Fitting a helical minibinder to a TIGR04076 family protein

The site on this TIGR04076 family protein, from the Terrabacteria group, poses a mixed chemical problem. A helix rich in aromatic rings runs into a loop containing glycine, serine and proline, with charged side chains nearby. A partner has to cover greasy surface while accommodating polar groups that would otherwise face water. The structures and binding outcomes described here all come from computation, and none has been measured.

Target sequence: MKEKKVIAKVIEVRGKGCDLGIKLGDEYVIDINKSDFCGWAYNAIFPYAFALKFGGSFPWEKEENTTCVACPDPYNTVVFKLTAMDE

Starting binder, 69 residues: NSERERRRAMMRAAVRAFVEESRKAGVSERTIEQSLADFRLVFKYVYRKNPDIDVEEFARRYVKVLFGQ

This is the structural model for those sequences.
């Protein structure tokens, strides 16, 4: 199997907004050593992004190659939509 | 049930392969231990879609992505 590229797109920002300045519509490539946006969000995203990267799927998703993960901030939560790209 | 037992056996095999490949790559025991929770989640969802997966090949590629270069 060939690893896929995974993009995290900000689809929701709750509360007063992210203290680190992450905004609705921001996009990040998720790969090893690519945590330059927020290490806490990266930690939460990692296992789901890498499951997608290696061709996995999730029982709670109707659509393949995608899932959503929230950052750990309980007040100004950022929600990322992860999407695996076929090359 | 036998399908649950098969999934458990596959997970054990995948974890053993991950540990062995990580040791071959020179990864410390502490880093291997810290990586296990993520590895189990990744394999769980990969295996769900890929029940015929070669666990040794998967482990080699996973270790290369995480610790190689």
């Amino acid at each position: 199997m060939k690893e896929k590229k995974v993009i995290a797109k900000v689809i929701e920002v709750r509360g007063k907004g992210c203290d680190l300045g992450i905004k609705l519509g921001d996009e990040y490539v998720i790969d090893i050593n690519k945590s330059d946006f927020c290490g806490w969000a990266y930690n939460a995203i990692f296992p789901y992004a890498f499951a997608l990267k290696f061709g996995g799927s999730f029982p709670w998703e109707k659509e393949e190659n995608t899932t959503c993960v929230a950052c750990p901030d309980p007040y100004n939560t950022v929600v990322f939509k992860l999407t695996a790209m076929d090359e | 049930n036998s399908e649950r037992e098969r999934r458990r056996a596959m997970m054990r095999a995948a974890v053993r392969a991950f540990v062995e490949e990580s040791r071959k790559a020179g990864v410390s025991e502490r880093t291997i231990e810290q990586s296990l929770a993520d590895f189990r989640l990744v394999f769980k969802y990969v295996y769900r879609k890929n029940p015929d997966i070669d666990v040794e090949e998967f482990a080699r590629r996973y270790v290369k992505v995480l610790f190689g270069q």

The binder meets the site with its second and third helices and the loop between them. Each round makes one or more swaps in the baseline, meaning the best design so far, and only an improvement is carried forward.

In round 1, D38Y, K49T and R61Y together confer weaker predicted binding than the baseline. Binder D38 originally rests on target F46, while binder K49 and R61 form salt bridges with target E64 and E3, respectively. The variant has no reliable pose. Losing both positive charges is a plausible cost, but the three swaps cannot be separated.

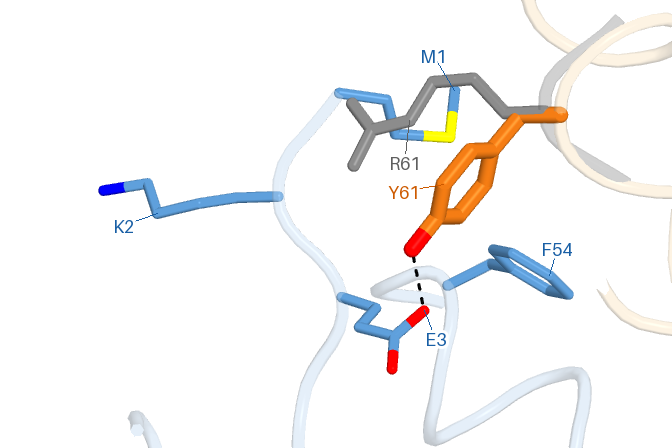
R61Y beside target M1, K2, E3 and F54, with the old side chain gray, the new one orange and target residues blue. Each close-up shows one of several predicted models, with close polar atoms joined by dashes; a bond that most other predictions lack is treated as absent in the text.

Round 2 carries R61K alone, which underperforms the baseline in the prediction. The arginine pairs with target E3, hydrogen-bonds to the backbone of target M1 and lies against target F54. The lysine variant cannot be placed confidently, but its result suggests that charge alone does not replace the flat, hydrogen-bonding guanidinium group.

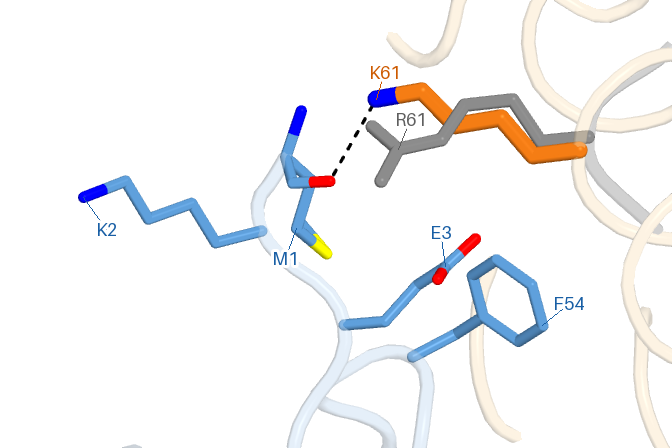
R61K with target M1, K2, E3 and F54.

With V42I, I53Q and L66F in round 3, the binder should bind less avidly than the baseline. Binder I42 adds target A51 to the valine's contacts with P47 and F50, and binder F66 reaches target I32 and F54 as well as F46 and F50. Loop position 53 makes no steady contact either way. Meanwhile binder V46 loses target A51 and binder V65 loses target F50, so the extra bulk may displace neighbouring side chains.

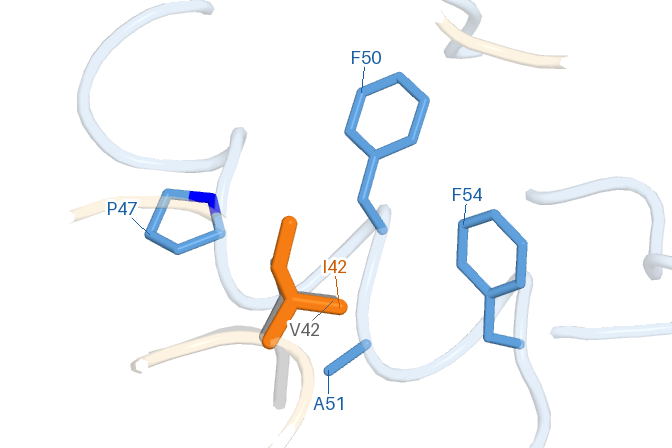
V42I with target P47, F50, A51 and F54.

In round 4, K49H appears to impair modelled binding. The lysine, at the end of the second helix, runs along target G56 and S57 and pairs with E64. Histidine is shorter and mostly neutral, so it probably forfeits that salt bridge, though no dependable pose shows this.

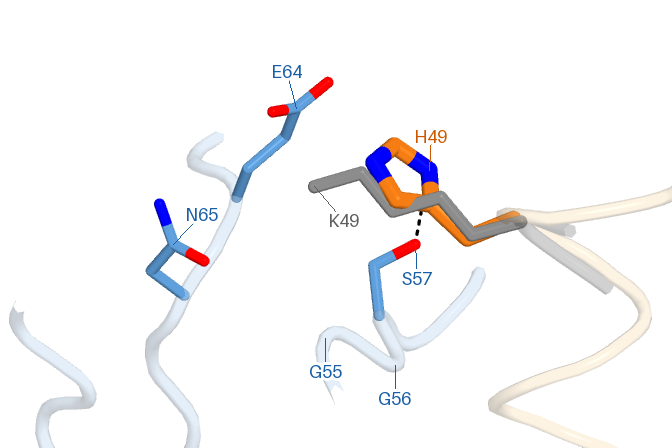
K49H with target G56, S57 and E64.

Judged against the baseline, round 5's S22A, D38T and R61E confer greatly diminished predicted binding. Binder S22, in the first helix, has no steady target contact, and D38 touches target F46. The new arrangement is uncertain. A glutamate at binder position 61 could repel target E3, although the other swaps may contribute.

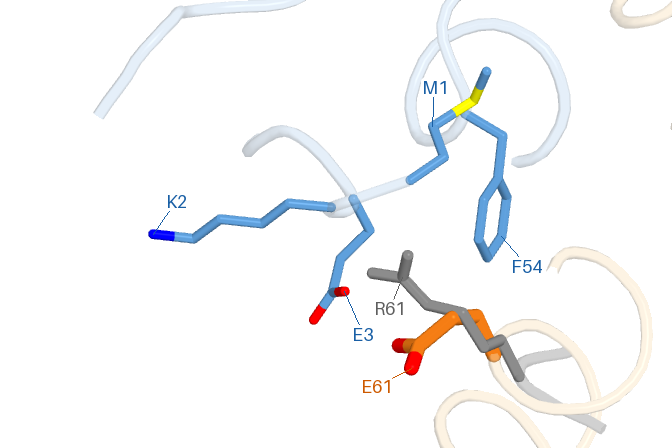
R61E with target M1, K2, E3 and F54.

Round 6 brings Y45T, which is predicted to fall far short of the baseline. From the second helix, this tyrosine lies against target F58, P59 and W60, and its backbone hydrogen-bonds to that of target S57. The variant yields no trustworthy pose. A small, branched threonine presumably cannot cover the loop as the ring does.

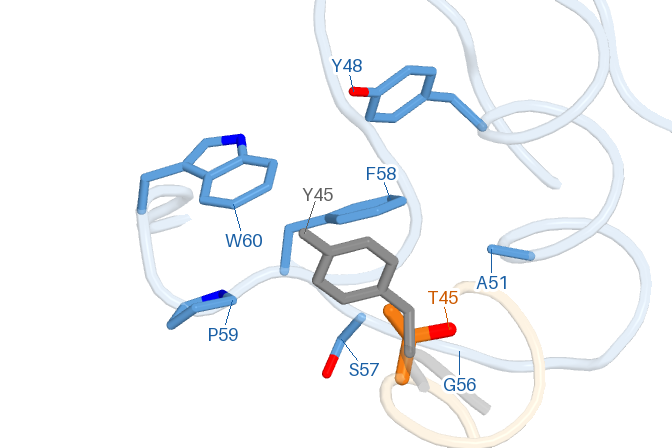
Y45T with target Y48, S57, F58, P59 and W60.

The binder with L66S, in round 7, should bind about as avidly as the baseline, so the swap is not kept. The third-helix leucine sits on target F46 and F50, whereas serine only grazes target N33 and F50. Binder Y62 picks up target F50, which may compensate.

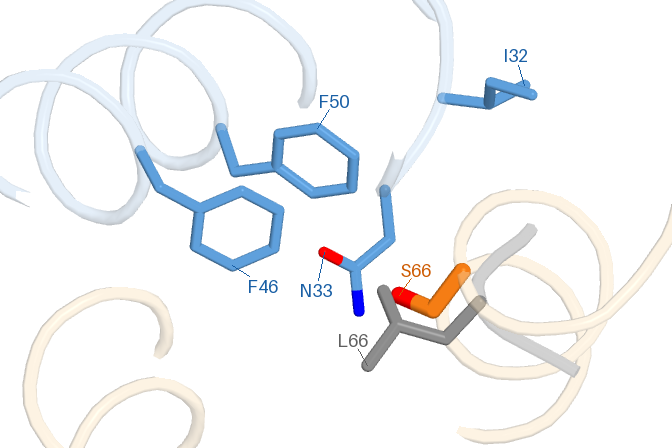
L66S with target I32, N33, F46 and F50.

In round 8, N50Y, I53A and R61Q appear to weaken computed binding. They replace the loop asparagine that hydrogen-bonds to the backbone of target G55, a loop isoleucine without steady contact, and the arginine paired with target E3. Either polar loss could matter, but the variant's placement is unresolved.

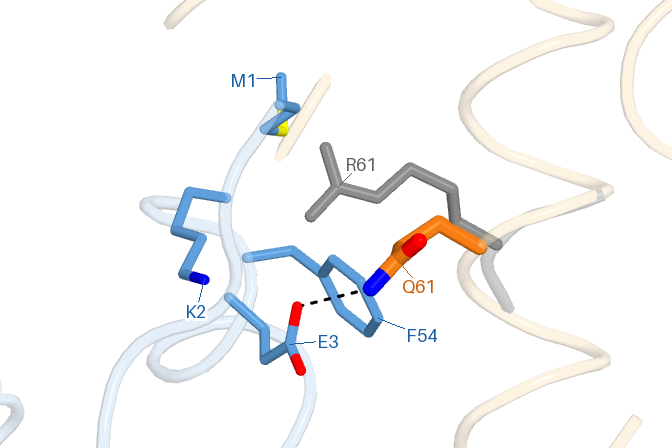
R61Q with target M1, K2, E3 and F54.

Round 9's R61A confers lower predicted affinity than the baseline. Alanine still touches target F54 but gives up M1 and E3. Binder E57 takes over a hydrogen bond to the target M1 backbone, binder V42 gains target A51, and binder Y62 shifts from target F54 to F50. These adjustments apparently do not make up for the arginine.

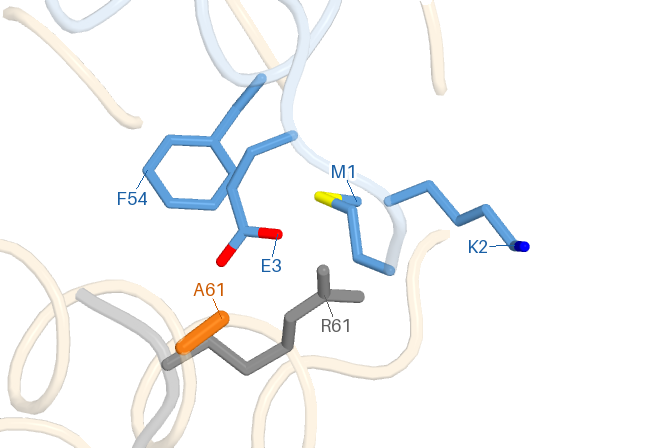
R61A with target M1, K2, E3 and F54.

Round 10 carries E57N, which roughly matches the baseline in modelled binding and is set aside. The third-helix glutamate only brushes target M1 and the asparagine makes no lasting contact, so little seems to be at stake.

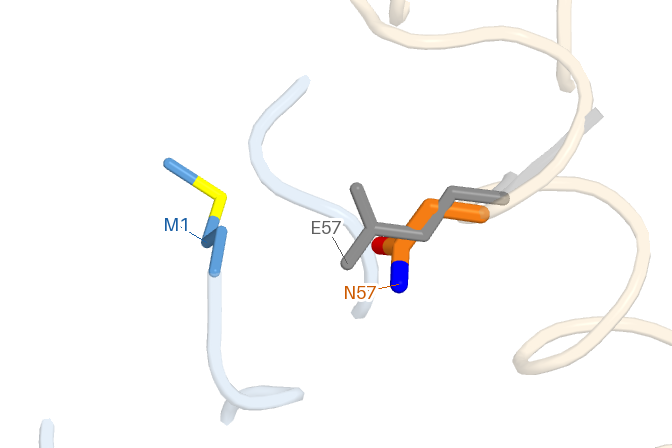
E57N with target M1.

With R48H in round 11, the binder should bind more avidly than the baseline. The second-helix arginine hydrogen-bonds to target S57 and leans on target F58 and P59. Histidine gives up the hydrogen bond and nestles against all three, suggesting that a compact ring suits this loop better than a long, flexible chain. R48H joins the baseline.

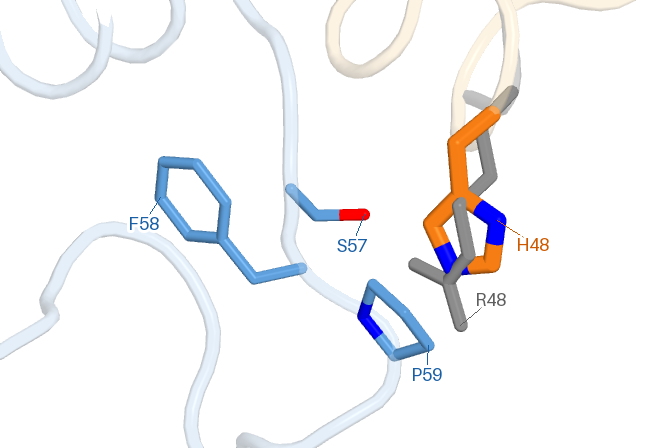
R48H with target S57, F58 and P59.

In round 12, Y45L, V46A and K49R appear to impair predicted binding severely. The swaps remove the ring lying on target F58, P59 and W60, trim the valine touching target A51 and F54, and reshape the partner of target E64. No convincing pose emerges. Round 6 makes the lost tyrosine a suspect, without clearing the other two.

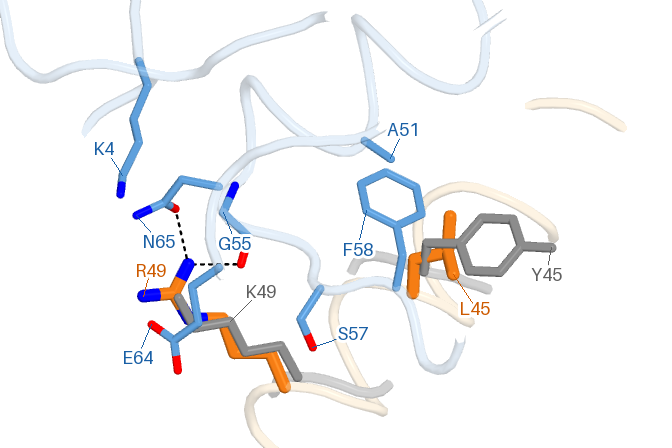
Y45L and K49R with target K4, A51, S57, F58 and E64.

Against the baseline, round 13's T31E, L36K and V65T confer improved predicted binding. In the third helix, V65 touches target E3 and F54, whereas T65 touches target F50 and F54, and binder L66 lets go of target F50. Second-helix positions 31 and 36 have no steady target contact before or after, though charged residues there might suit exposure to water. No single swap can take the credit, and all three are carried forward.

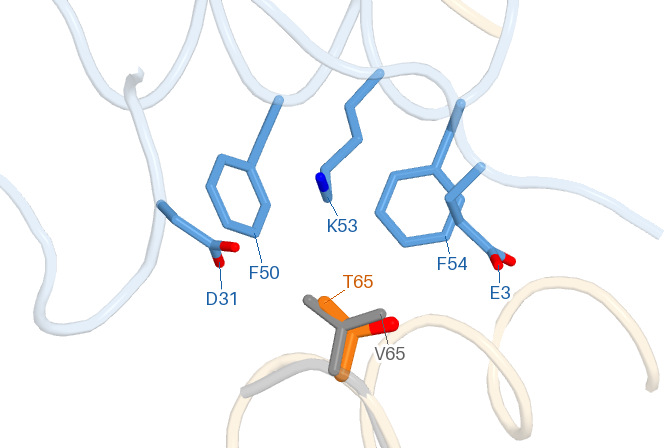
V65T with target E3, D31, F50, K53 and F54.

Round 14 brings Y47L, which outperforms the baseline in computed binding and is kept. Neither side chain at this second-helix position steadily touches the target. Elsewhere, binder V46 loses its packing against target G56, as does binder R61 against target M1. The contacts do not explain the gain.

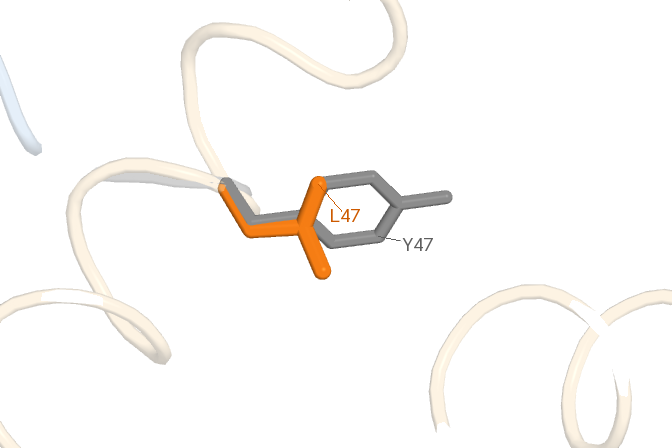
Y47L, with no target residue near enough to draw.

With D38S, V46P and Y62L in round 15, the binder should bind far less avidly than the baseline. Between them, the original residues cover target F46, A51 and F54. Proline may distort the second helix, and leucine removes a ring from beside target F54, but without a credible pose both explanations remain inferences.

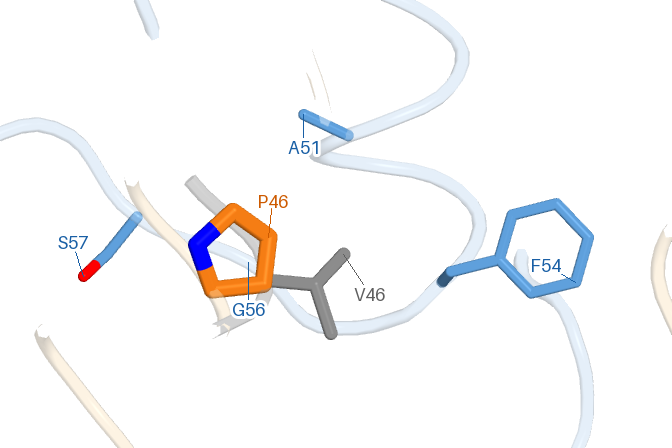
V46P laid onto the earlier design's pose, with target A51, F54, G56 and S57.

In round 16, V19E appears to reduce predicted affinity. This first-helix position makes no steady target contact in either form, so the interface offers no explanation. The new charge might disturb packing within the binder.

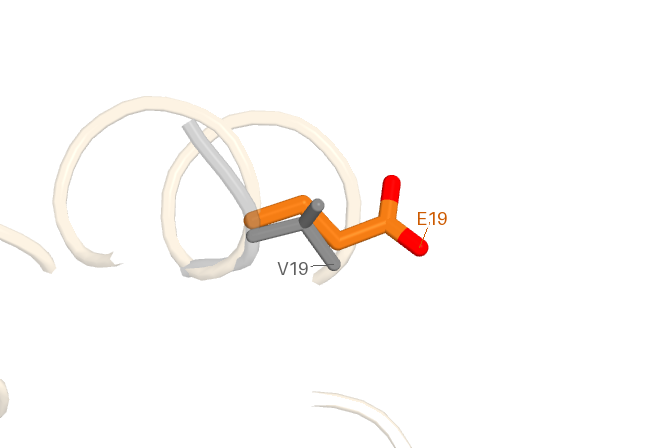
V19E, with no target residue close enough to show.

Round 17's N50F confers much weaker modelled binding than the baseline. The ring rests on target G55 but cannot make the asparagine's hydrogen bond to that backbone. Binder T65 gains target F50, while binder V46 loses target A51 and F54. The swap seems to cost both a polar anchor and the packing nearby.

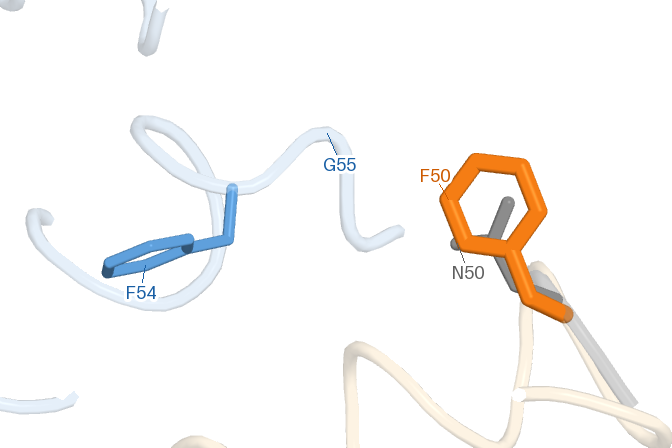
N50F with target F54 and G55.

The best design is therefore the one from round 14, carrying T31E, L36K, Y47L, R48H and V65T. It is predicted to bind far better than the start, and its interface is modelled with confidence.

Final sequence: NSERERRRAMMRAAVRAFVEESRKAGVSEREIEQSKADFRLVFKYVLHKNPDIDVEEFARRYVKTLFGQ

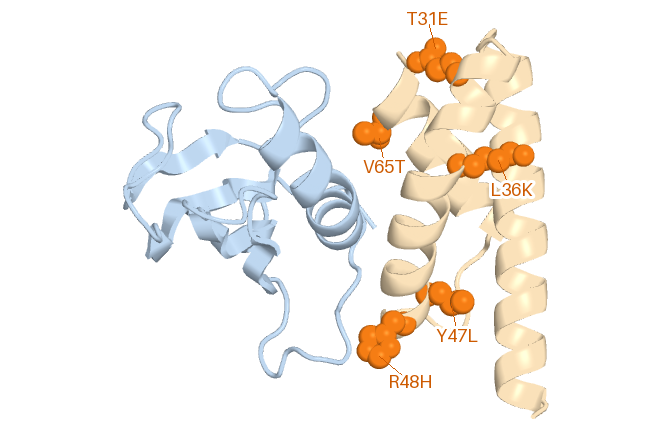
The whole final complex, with the target pale blue, the binder pale orange and side chains that differ from the start as orange spheres.

The predictions favor a hydrophobic centre with specific polar contacts around it. Along the target helix, binder L41, V42 and V46 supply aliphatic packing against target P47, F50, A51 and F54, while binder F58, Y62 and T65 gather around target F54. Binder D38 and L66 meet target F46, though position 66 tolerates serine. Against the target loop, the preference is for rings, with tyrosine at binder position 45 and histidine at 48.

At the edges, the predictions favor binder K49 for target E64, binder N50 for the backbone of target G55, and binder R61 for target E3 and the M1 backbone. Away from the interface, they prefer leucine to tyrosine at binder position 47 and valine to glutamate at 19. They argue against shrinking binder Y45, replacing N50 with an aromatic ring, exchanging K49 for histidine, or replacing R61 even with lysine. Extra bulk at binder positions 42 and 66 and proline in the second helix also look unfavorable, although that evidence comes only from combined swaps.